User: The target is a DUF2470 domain-containing protein from Aspergillus.

Target sequence: MASADTDASRKAFIITHMNNDHARSLSLYLRAFCGLSERASQSPKLEDLRLTDLVISAQGSRYTIPFDPPLQSYAETRARVVAMHKDALEKLDLSDFKLTKYSPPKGGEWIGFTLCLVVLVGYARRGNFEPGSLVYDTLGLDKYPGFVSWSCKWQPWLWGVLAAAHGFEAVVLLGYMRLRKYGVKAFSGLWWTWMVLGFVEGFPAWKRVDGMVRKAEEETKAKSG

Starting minibinder: EEEEEEAELMQELQRFMEERRAQSDDGDDDVSDKLWEAAEKLLDIFLENGDDDGAKELLAYLA

The two are predicted to dock like this:
């Protein structure tokens, strides 16, 4: 009587609590342990809790996630689901820290940003070094024929190499390794702000994200004591 | 002594529930963990004493 009533009451509480307060954990379990995409794992619901497994539904489908090892009692559930949350984050290469704002270049980083912008725009087409173009006429390039000749000769290499390097840094190092890891939703306004301006800026953008993360981790540690 | 502990846990649970409800997004994980811990301790007390009404109130309160 007491053991069965206790188990039923604990299951009811845990199911209610997980659905109310830990829906993100349920989504992470589906993604990490069932291979679901981020979209397919949305709106999760814990349907059942057993000593051997969790039953979670999402988007009209049900999934069973085993406990390994199984629980010996439902009192162990809290510790196990916390460990599973951490395991899921590690498996997906995600962080509990969420990047919620854009941080623009600081101090001298603006010089690098501006230089890269000038090169990306100015060297975007060979026509910018011909009479009649906005760049040529505005900058008075008729006075610098050697620079014009050199720029036309090397334009594909200068622009191409810069664009390729910054493209890699923006897509892989900033977008995939940092924005995705820190919870920035792809194609959101924040995501576009980071990606576009980070493409122009190059490596300092993703370095600045690392600094923001480190600062946030230090503040959390100090607050926890 | 057990009644005093139960009253303290209920007061803490109510405090954590109000803090959770004041939060609009994913809340502080620390508050959610403390809520879970307090609720489980209180549930243990109700079930050990055979207080089905207390357990039912707890579950309704958590909904």
């Amino acid at each position: 009587m007491a053991s069965a009533d206790t188990d039923a009451s604990r299951k009811a509480f845990i199911i209610t609590h997980m659905n109310n307060d830990h829906a993100r954990s349920l989504s992470l379990y589906l993604r990490a342990f069932c291979g679901l995409s981020e979209r397919a794992s949305q709106s999760p619901k814990l349907e059942d809790l057993r000593l051997t497994d969790l039953v979670i539904s999402a988007q009209g489908s049900r999934y069973t996630i085993p406990f390994d090892p199984p629980l010996q009692s439902y009192a162990e559930t809290r510790a196990r689901v916390v460990a599973m949350h951490k395991d899921a984050l590690e498996k997906l290469d995600l962080s509990d820290f969420k990047l919620t704002k854009y941080s623009p270049p600081k101090g001298g980083e603006w010089i690098g940003f501006t230089l890269c912008l000038v090169v990306l725009v100015g060297y975007a087409r060979r026509g910018n070094f011909e009479p009649g173009s906005l760049v040529y006429d505005t900058l008075g390039l008729d006075k610098y024929p050697g620079f014009v000749s050199w720029s036309c000769k090397w334009q594909p290499w200068l622009w191409g190499v810069l664009a390729a390097a910054h493209g890699f840094e923006a897509v892989v190092l900033l977008g995939y390794m940092r924005l995705r890891k820190y919870g920035v939703k792809a194609f959101s306004g924040l995501w576009w702000t980071w990606m576009v301006l980070g493409f122009v800026e190059g490596f300092p953008a993703w370095k600045r994200v690392d600094g923001m993360v480190r600062k946030a981790e230090e503040e959390t540690k100090a607050k926890s004591g | 002594e057990e009644e005093e502990e139960e009253a303290e846990l209920m007061q803490e649970l109510q405090r954590f529930m109000e803090e959770r409800r004041a939060q609009s997004d994913d809340g502080d994980d620390d508050v959610s963990d403390k809520l879970w811990e307090a609720a489980e301790k209180l549930l243990d007390i109700f079930l050990e004493n055979g207080d089905d009404d207390g357990a039912k109130e707890l579950l309704a309160y958590l909904a």

All structures and effects discussed here come from comparing predictions, not from measurements.

The first variant changes binder leucine 35 to threonine and glutamate 40 to arginine. The originals rest against target His17 and Phe13, respectively. True or false: it binds less tightly than the parent sequence.

Expert: True, it is predicted to bind less tightly, so the parent sequence stays. No reliable pose emerges, and neither substitution can be blamed alone.

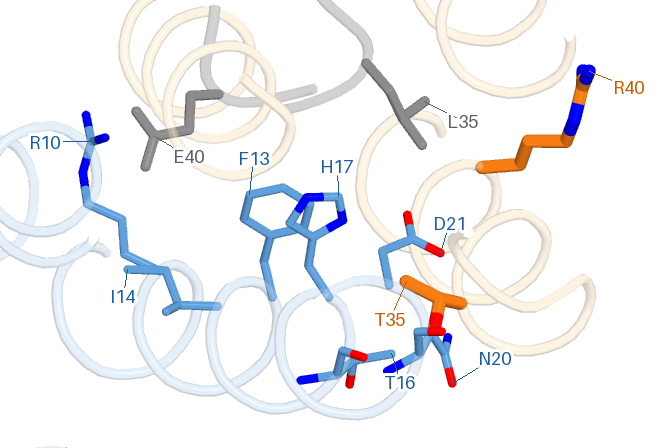
Leucine 35 to threonine and glutamate 40 to arginine are overlaid on the parent pose near target His17 and Phe13, with old side chains gray, new ones orange and target residues blue. Throughout, dashed lines are the polar contacts of just the one model drawn; only those that persist from model to model count as bonds in the text.

User: Binder arginine 20 forms a salt bridge with target Asp21. I'm curious whether arginine 20 to alanine holds the target more firmly.

Expert: No, less firmly in the prediction, with no dependable pose. Alanine cannot pair with an acid, which probably explains the loss.

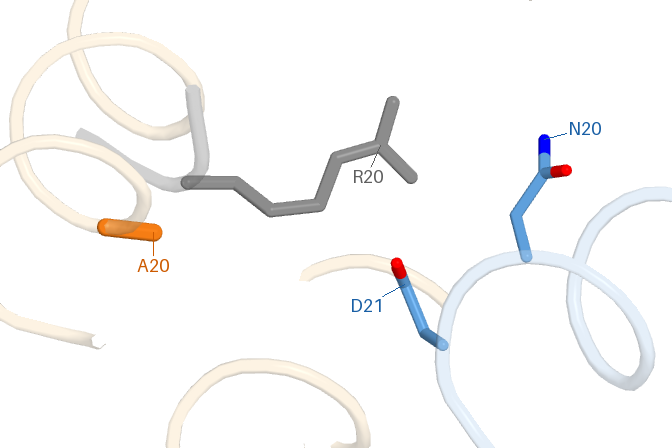
Arginine 20 to alanine is overlaid on the parent pose beside target Asn20 and Asp21.

User: Binder glutamate 40 touches target Phe13, aspartate 44 pairs with Arg10, and leucine 47 meets Thr6 and Ser9. Classify glutamate 40 to proline, aspartate 44 to glutamate and leucine 47 to phenylalanine, together, as affinity-enhancing, affinity-reducing or neutral.

Expert: Affinity-reducing, as modelled. The binder's placement is uncertain. Proline may disrupt its second helix, though that substitution is not isolated.

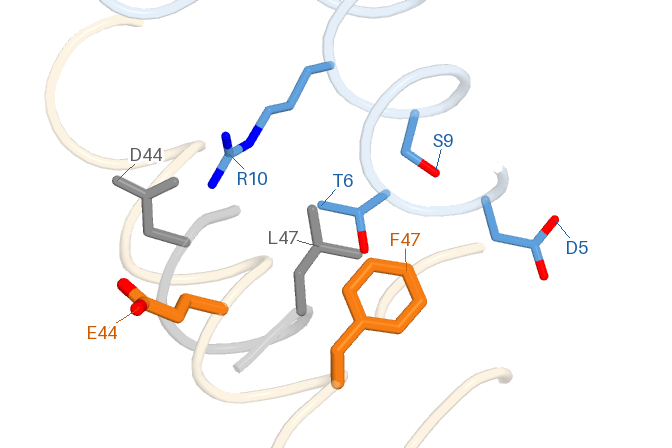
Leucine 47 to phenylalanine and aspartate 44 to glutamate appear near target Thr6, Ser9 and Arg10.

User: How would you describe the impact of leucine 35 to aspartate, at the contact with target His17?

Expert: Negative, the prediction suggests, and it yields no trustworthy pose. A short, charged side chain probably cannot replace leucine's nonpolar packing against the ring.

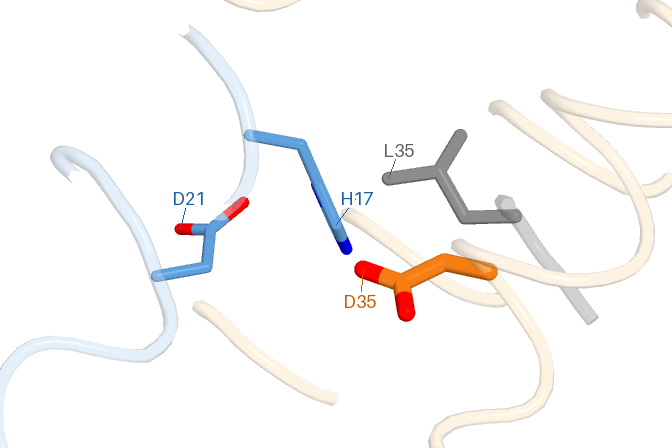
Leucine 35 to aspartate is shown with target His17 and Asp21.

User: Next come glycine 27 to proline, serine 32 to alanine and glutamate 37 to methionine. Only the serine has a steady contact, a hydrogen bond to target His22. True or false: this variant binds less tightly.

Expert: False; predicted binding is tighter, and this becomes the parent sequence. Proline meets target Asp21, alanine makes a backbone hydrogen bond with His17, and methionine lies against Arg78. Binder Arg20 also gains a hydrogen bond to target Asn20's backbone, and binder Leu43 reaches target Phe13. Extra packing and a stiffer loop may both help.

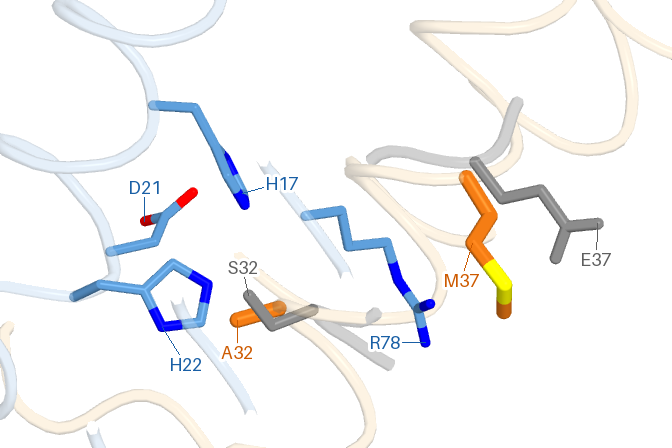
Serine 32 to alanine and glutamate 37 to methionine appear with target His17, His22 and Arg78.

User: Does leucine 35 to isoleucine, against target His17, leave the target more firmly bound?

Expert: Yes, more firmly by prediction, so isoleucine is carried forward. It touches the same histidine, so the contacts alone do not explain the gain.

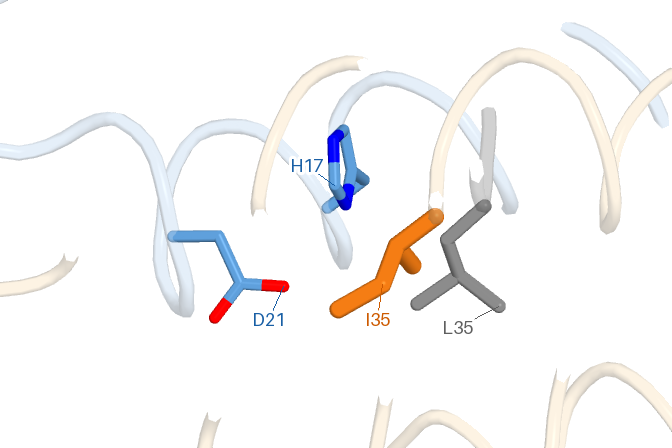
Leucine 35 to isoleucine is shown beside target His17 and Asp21.

User: Binder isoleucine 35 touches target His17, glutamate 40 touches Phe13, and terminal alanine 63 grazes Thr16 and Asn20. Classify isoleucine 35 to lysine with glutamate 40 to alanine and alanine 63 to isoleucine.

Expert: Strongly affinity-reducing, as computed. The binder shifts to another pose, with lysine against target Ile111 and Gly112, the new isoleucine against Ala165, and position 40 without a steady partner. Losing nonpolar packing at 35 may contribute.

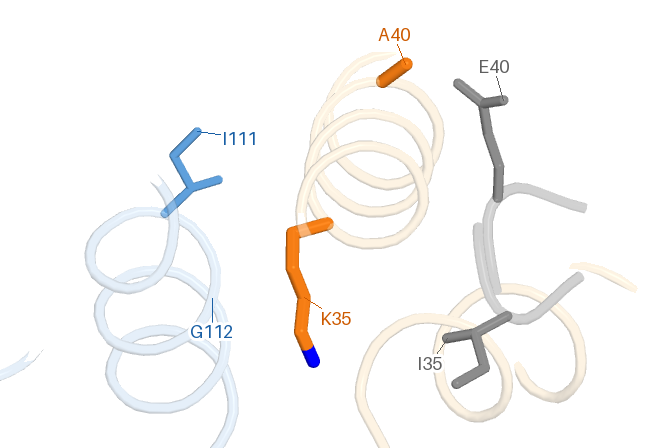
Isoleucine 35 to lysine and glutamate 40 to alanine appear on superimposed binders with target Ile111 and Gly112.

User: Binder glutamate 3, in the first helix, has no lasting target contact. What is the impact of glutamate 3 to alanine?

Expert: Negligible for predicted binding, so the parent sequence stands. Alanine finds no partner either, probably because it lies away from the interface.

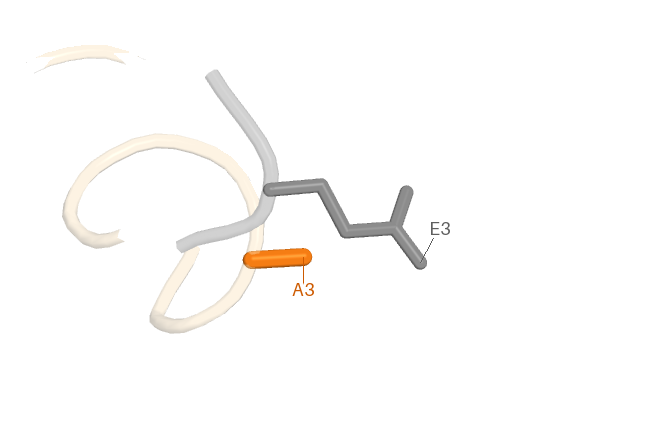
Glutamate 3 to alanine is shown with no target residue nearby.

User: Binder alanine 39 sits against target Phe13. True or false: alanine 39 to tyrosine weakens binding.

Expert: True, predicted binding is far weaker. Tyrosine still touches target Phe13, but binder Glu40 and Leu43 lose that ring, and binder Leu47 loses target Ser9. Its bulk probably wedges the helices apart.

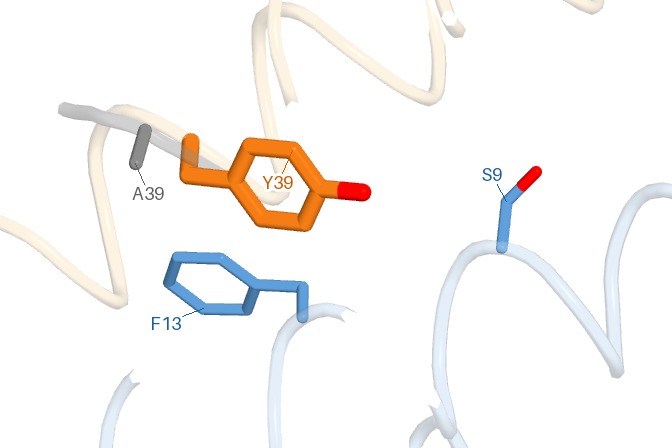
Alanine 39 to tyrosine appears with target Ser9 and Phe13.

User: Binder aspartates 26 and 33 pair with target Lys98 and Arg78, respectively. Binder leucine 62 touches target Phe13 and has a backbone hydrogen bond with Asn20. I'm curious whether aspartate 26 to asparagine, aspartate 33 to methionine and leucine 62 to tyrosine give a firmer hold.

Expert: No, the modelled hold is much looser. Asparagine has no steady partner, methionine meets target Arg78 and Val82, and tyrosine lies against Phe13, Thr16 and His17, hydrogen bonding to His17 and Asp21. Binder Glu40 gains a salt bridge to target Arg78, while binder Pro27, Ala32 and Trp36 each lose a contact. Losing both aspartate bridges may outweigh the additions.

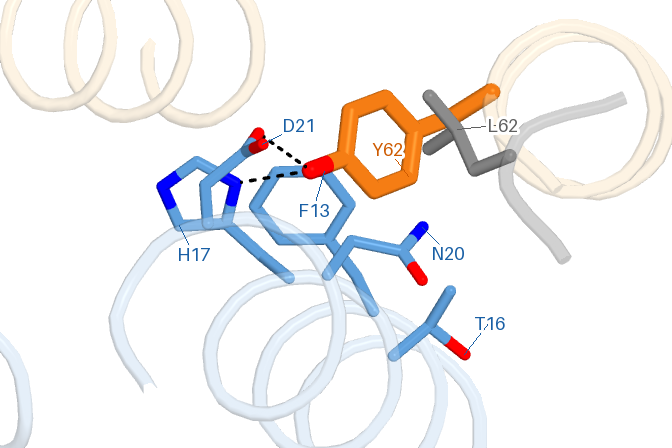
Leucine 62 to tyrosine is shown among target Phe13, Thr16, His17 and Asp21.

User: Binder leucine 43 touches target Ser9, Arg10 and Phe13. Classify leucine 43 to isoleucine.

Expert: Affinity-reducing, by prediction. Only the target Phe13 contact survives. Branching closer to the backbone may fit this spot less well.

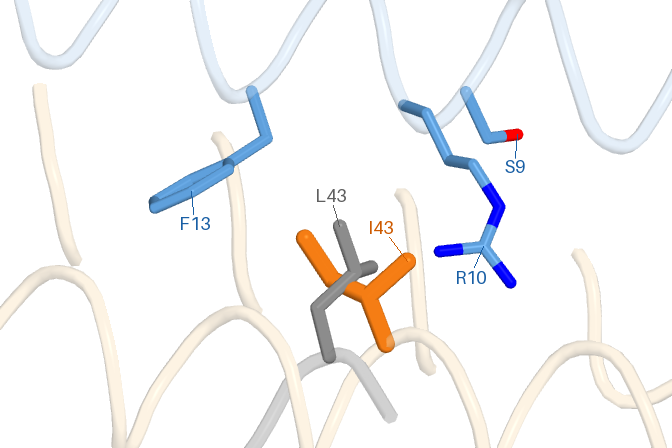
Leucine 43 to isoleucine appears beside target Ser9, Arg10 and Phe13.

User: Binder aspartate 29 lies near the like-charged target Asp96, while leucine 62 contacts target Phe13 and Asn20. How would you describe aspartate 29 to arginine with leucine 62 to threonine?

Expert: Positive for expected binding, and both enter the parent sequence. Arginine forms a salt bridge with target Asp96, and both touches and hydrogen bonds to His85. Threonine keeps target Phe13 but not the Asn20 bond, and binder Leu43 slips off that ring. Turning repulsion into attraction plausibly helps, though the two substitutions are not separated.

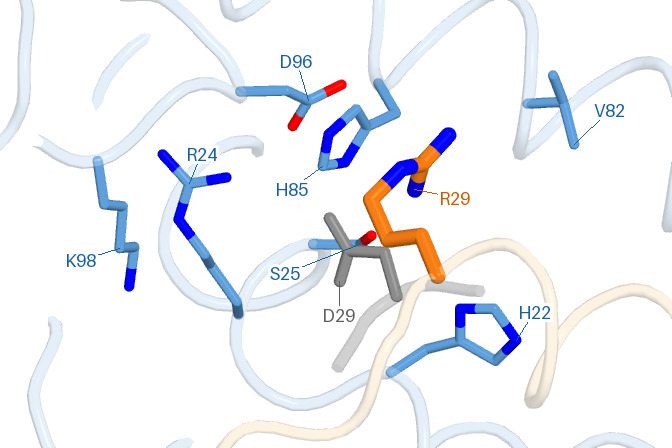
Aspartate 29 to arginine is shown near target His85 and Asp96.

User: Binder arginine 20 engages target Asn20 and Asp21, arginine 29 engages His85 and Asp96, and methionine 37 touches Arg78. True or false: arginine 20 to leucine, arginine 29 to glutamate and methionine 37 to serine together weaken binding.

Expert: True, computed binding is far weaker. Leucine merely touches target Asp21, glutamate hydrogen bonds to His22, and serine hardly reaches Arg78. Losing two salt bridges is a likely cause.

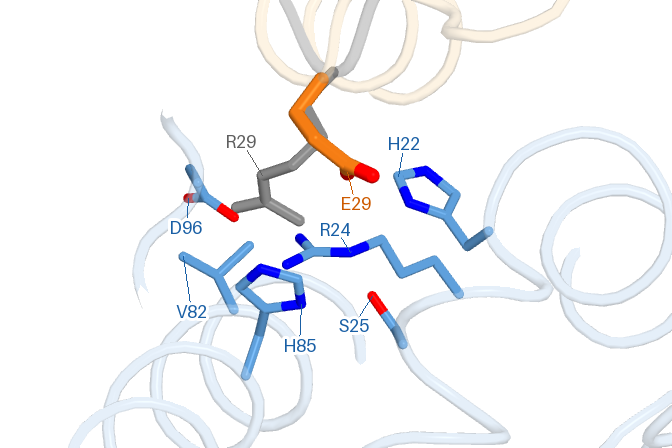
Arginine 29 to glutamate appears with target His22, His85 and Asp96.

User: Binder arginine 20 holds target Asn20 and Asp21, leucine 59 covers Ala12 and Phe13, and alanine 63 skims Thr16 and Asn20. Is the target bound more firmly with arginine 20 to histidine, leucine 59 to arginine and alanine 63 to aspartate?

Expert: No, far less firmly, as modelled. Histidine hydrogen bonds to target Asp21, arginine touches Ala12 and bonds to Thr16, and aspartate touches Thr16 and bonds to Asn20. Binder positions 59 and 62 both leave target Phe13, and binder Pro27 leaves target Asp21. The new hydrogen bonds apparently cannot repay the lost packing and salt bridge.

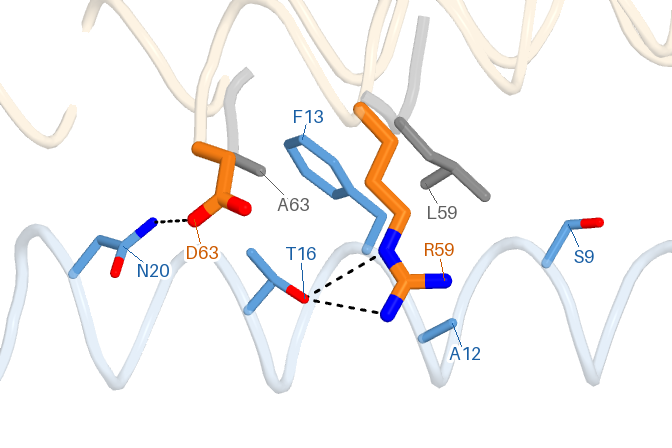
Leucine 59 to arginine and alanine 63 to aspartate appear near target Ala12, Phe13, Thr16 and Asn20.

User: Classify glutamate 1 to serine, glutamine 11 to alanine and leucine 47 to histidine together. Only the leucine has steady contacts, with target Thr6 and Ser9.

Expert: Affinity-enhancing in the prediction, so all three are kept. Histidine retains both contacts and adds a hydrogen bond to target Ser9, while binder Leu43 regains target Phe13. Positions 1 and 11 remain unengaged, making histidine's fit to this polar patch a plausible but unproven explanation.

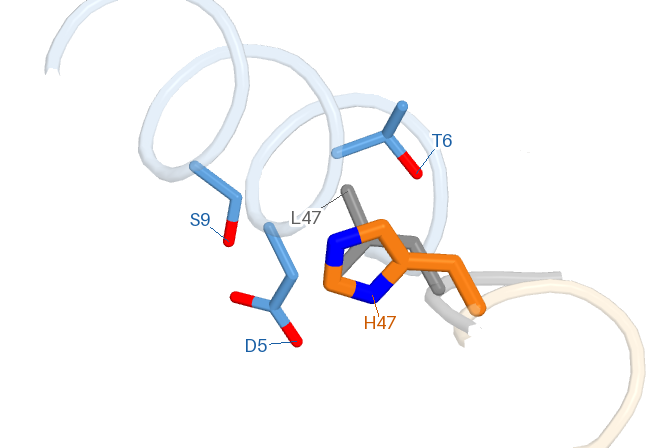
Leucine 47 to histidine is shown with target Asp5, Thr6 and Ser9.

User: What is the impact of arginine 20 to lysine, at the contact with target Asn20 and Asp21?

Expert: Negative for predicted binding. Lysine keeps the salt bridge to target Asp21 but not the bond to Asn20's backbone, and binder His47 loses its hydrogen bond to target Ser9. Arginine's broad, hydrogen-bonding tip seems to matter beyond its charge.

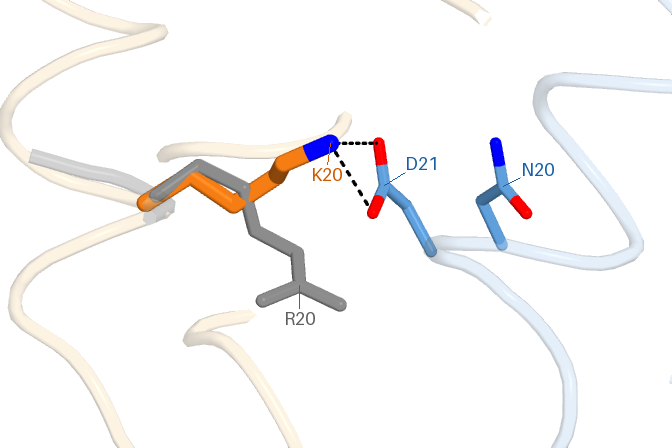
Arginine 20 to lysine appears beside target Asn20 and Asp21.

User: Binder aspartate 26 pairs with target Lys98, and alanine 39 touches Phe13. Binder tryptophan 36 nestles among target Phe13, Ile14, His17, Met18, His22, Thr77, Arg78 and Val81. True or false: aspartate 26 to glutamate, tryptophan 36 to tyrosine and alanine 39 to valine together weaken binding.

Expert: True, expected binding is far weaker, with no credible pose. Tyrosine may underfill the pocket and valine may crowd target Phe13, but the effects cannot be separated.

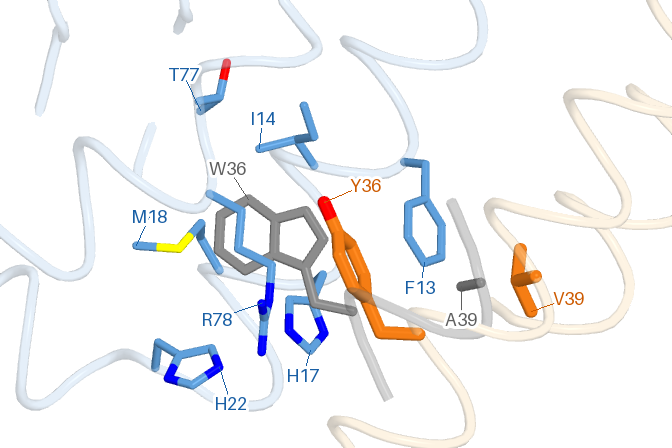
Tryptophan 36 to tyrosine and alanine 39 to valine appear with target Phe13, His17, Met18 and Arg78.

User: Which design is best overall, and what does this target want?

Expert: The variant that introduces binder His47 is best, with a confidently modelled interface and far better predicted binding than the start.

Final sequence: SEEEEEAELMAELQRFMEERRAQSDDPDRDVADKIWMAAEKLLDIFHENGDDDGAKELLAYTA

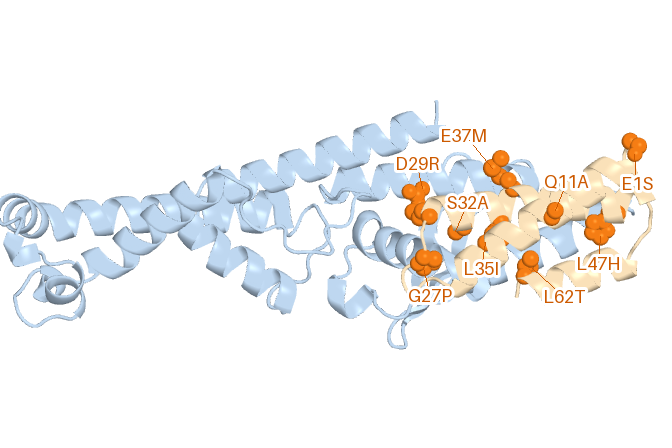
The final complex shows the target in pale blue and the binder in pale orange, with side chains that differ from the start as orange spheres.

The predictions favor a nonpolar center on the binder's second helix: Trp36 in the pocket between target helices, Ile35 against target His17, and small Ala39 and Leu43 against target Phe13. Binder Leu59 and Thr62 cover that same ring from the third helix.

Around this center, they favor complementary charges. Binder Arg20 and Arg29 face target Asp21 and Asp96, binder Asp26 and Asp33 face target Lys98 and Arg78, and binder Glu40 and Asp44 face target Arg10. Binder Pro27, Ala32 and Met37 add packing and His47 adds a hydrogen bond, though their support, like that for Arg29 and Thr62, comes from combined substitutions.

They disfavor polar or charged residues at binder position 35, bulk at 39, isoleucine at 43, and replacing Arg20, even with lysine. Variants that give up salt bridges or packing against target Phe13 for new contacts elsewhere tend to fare poorly.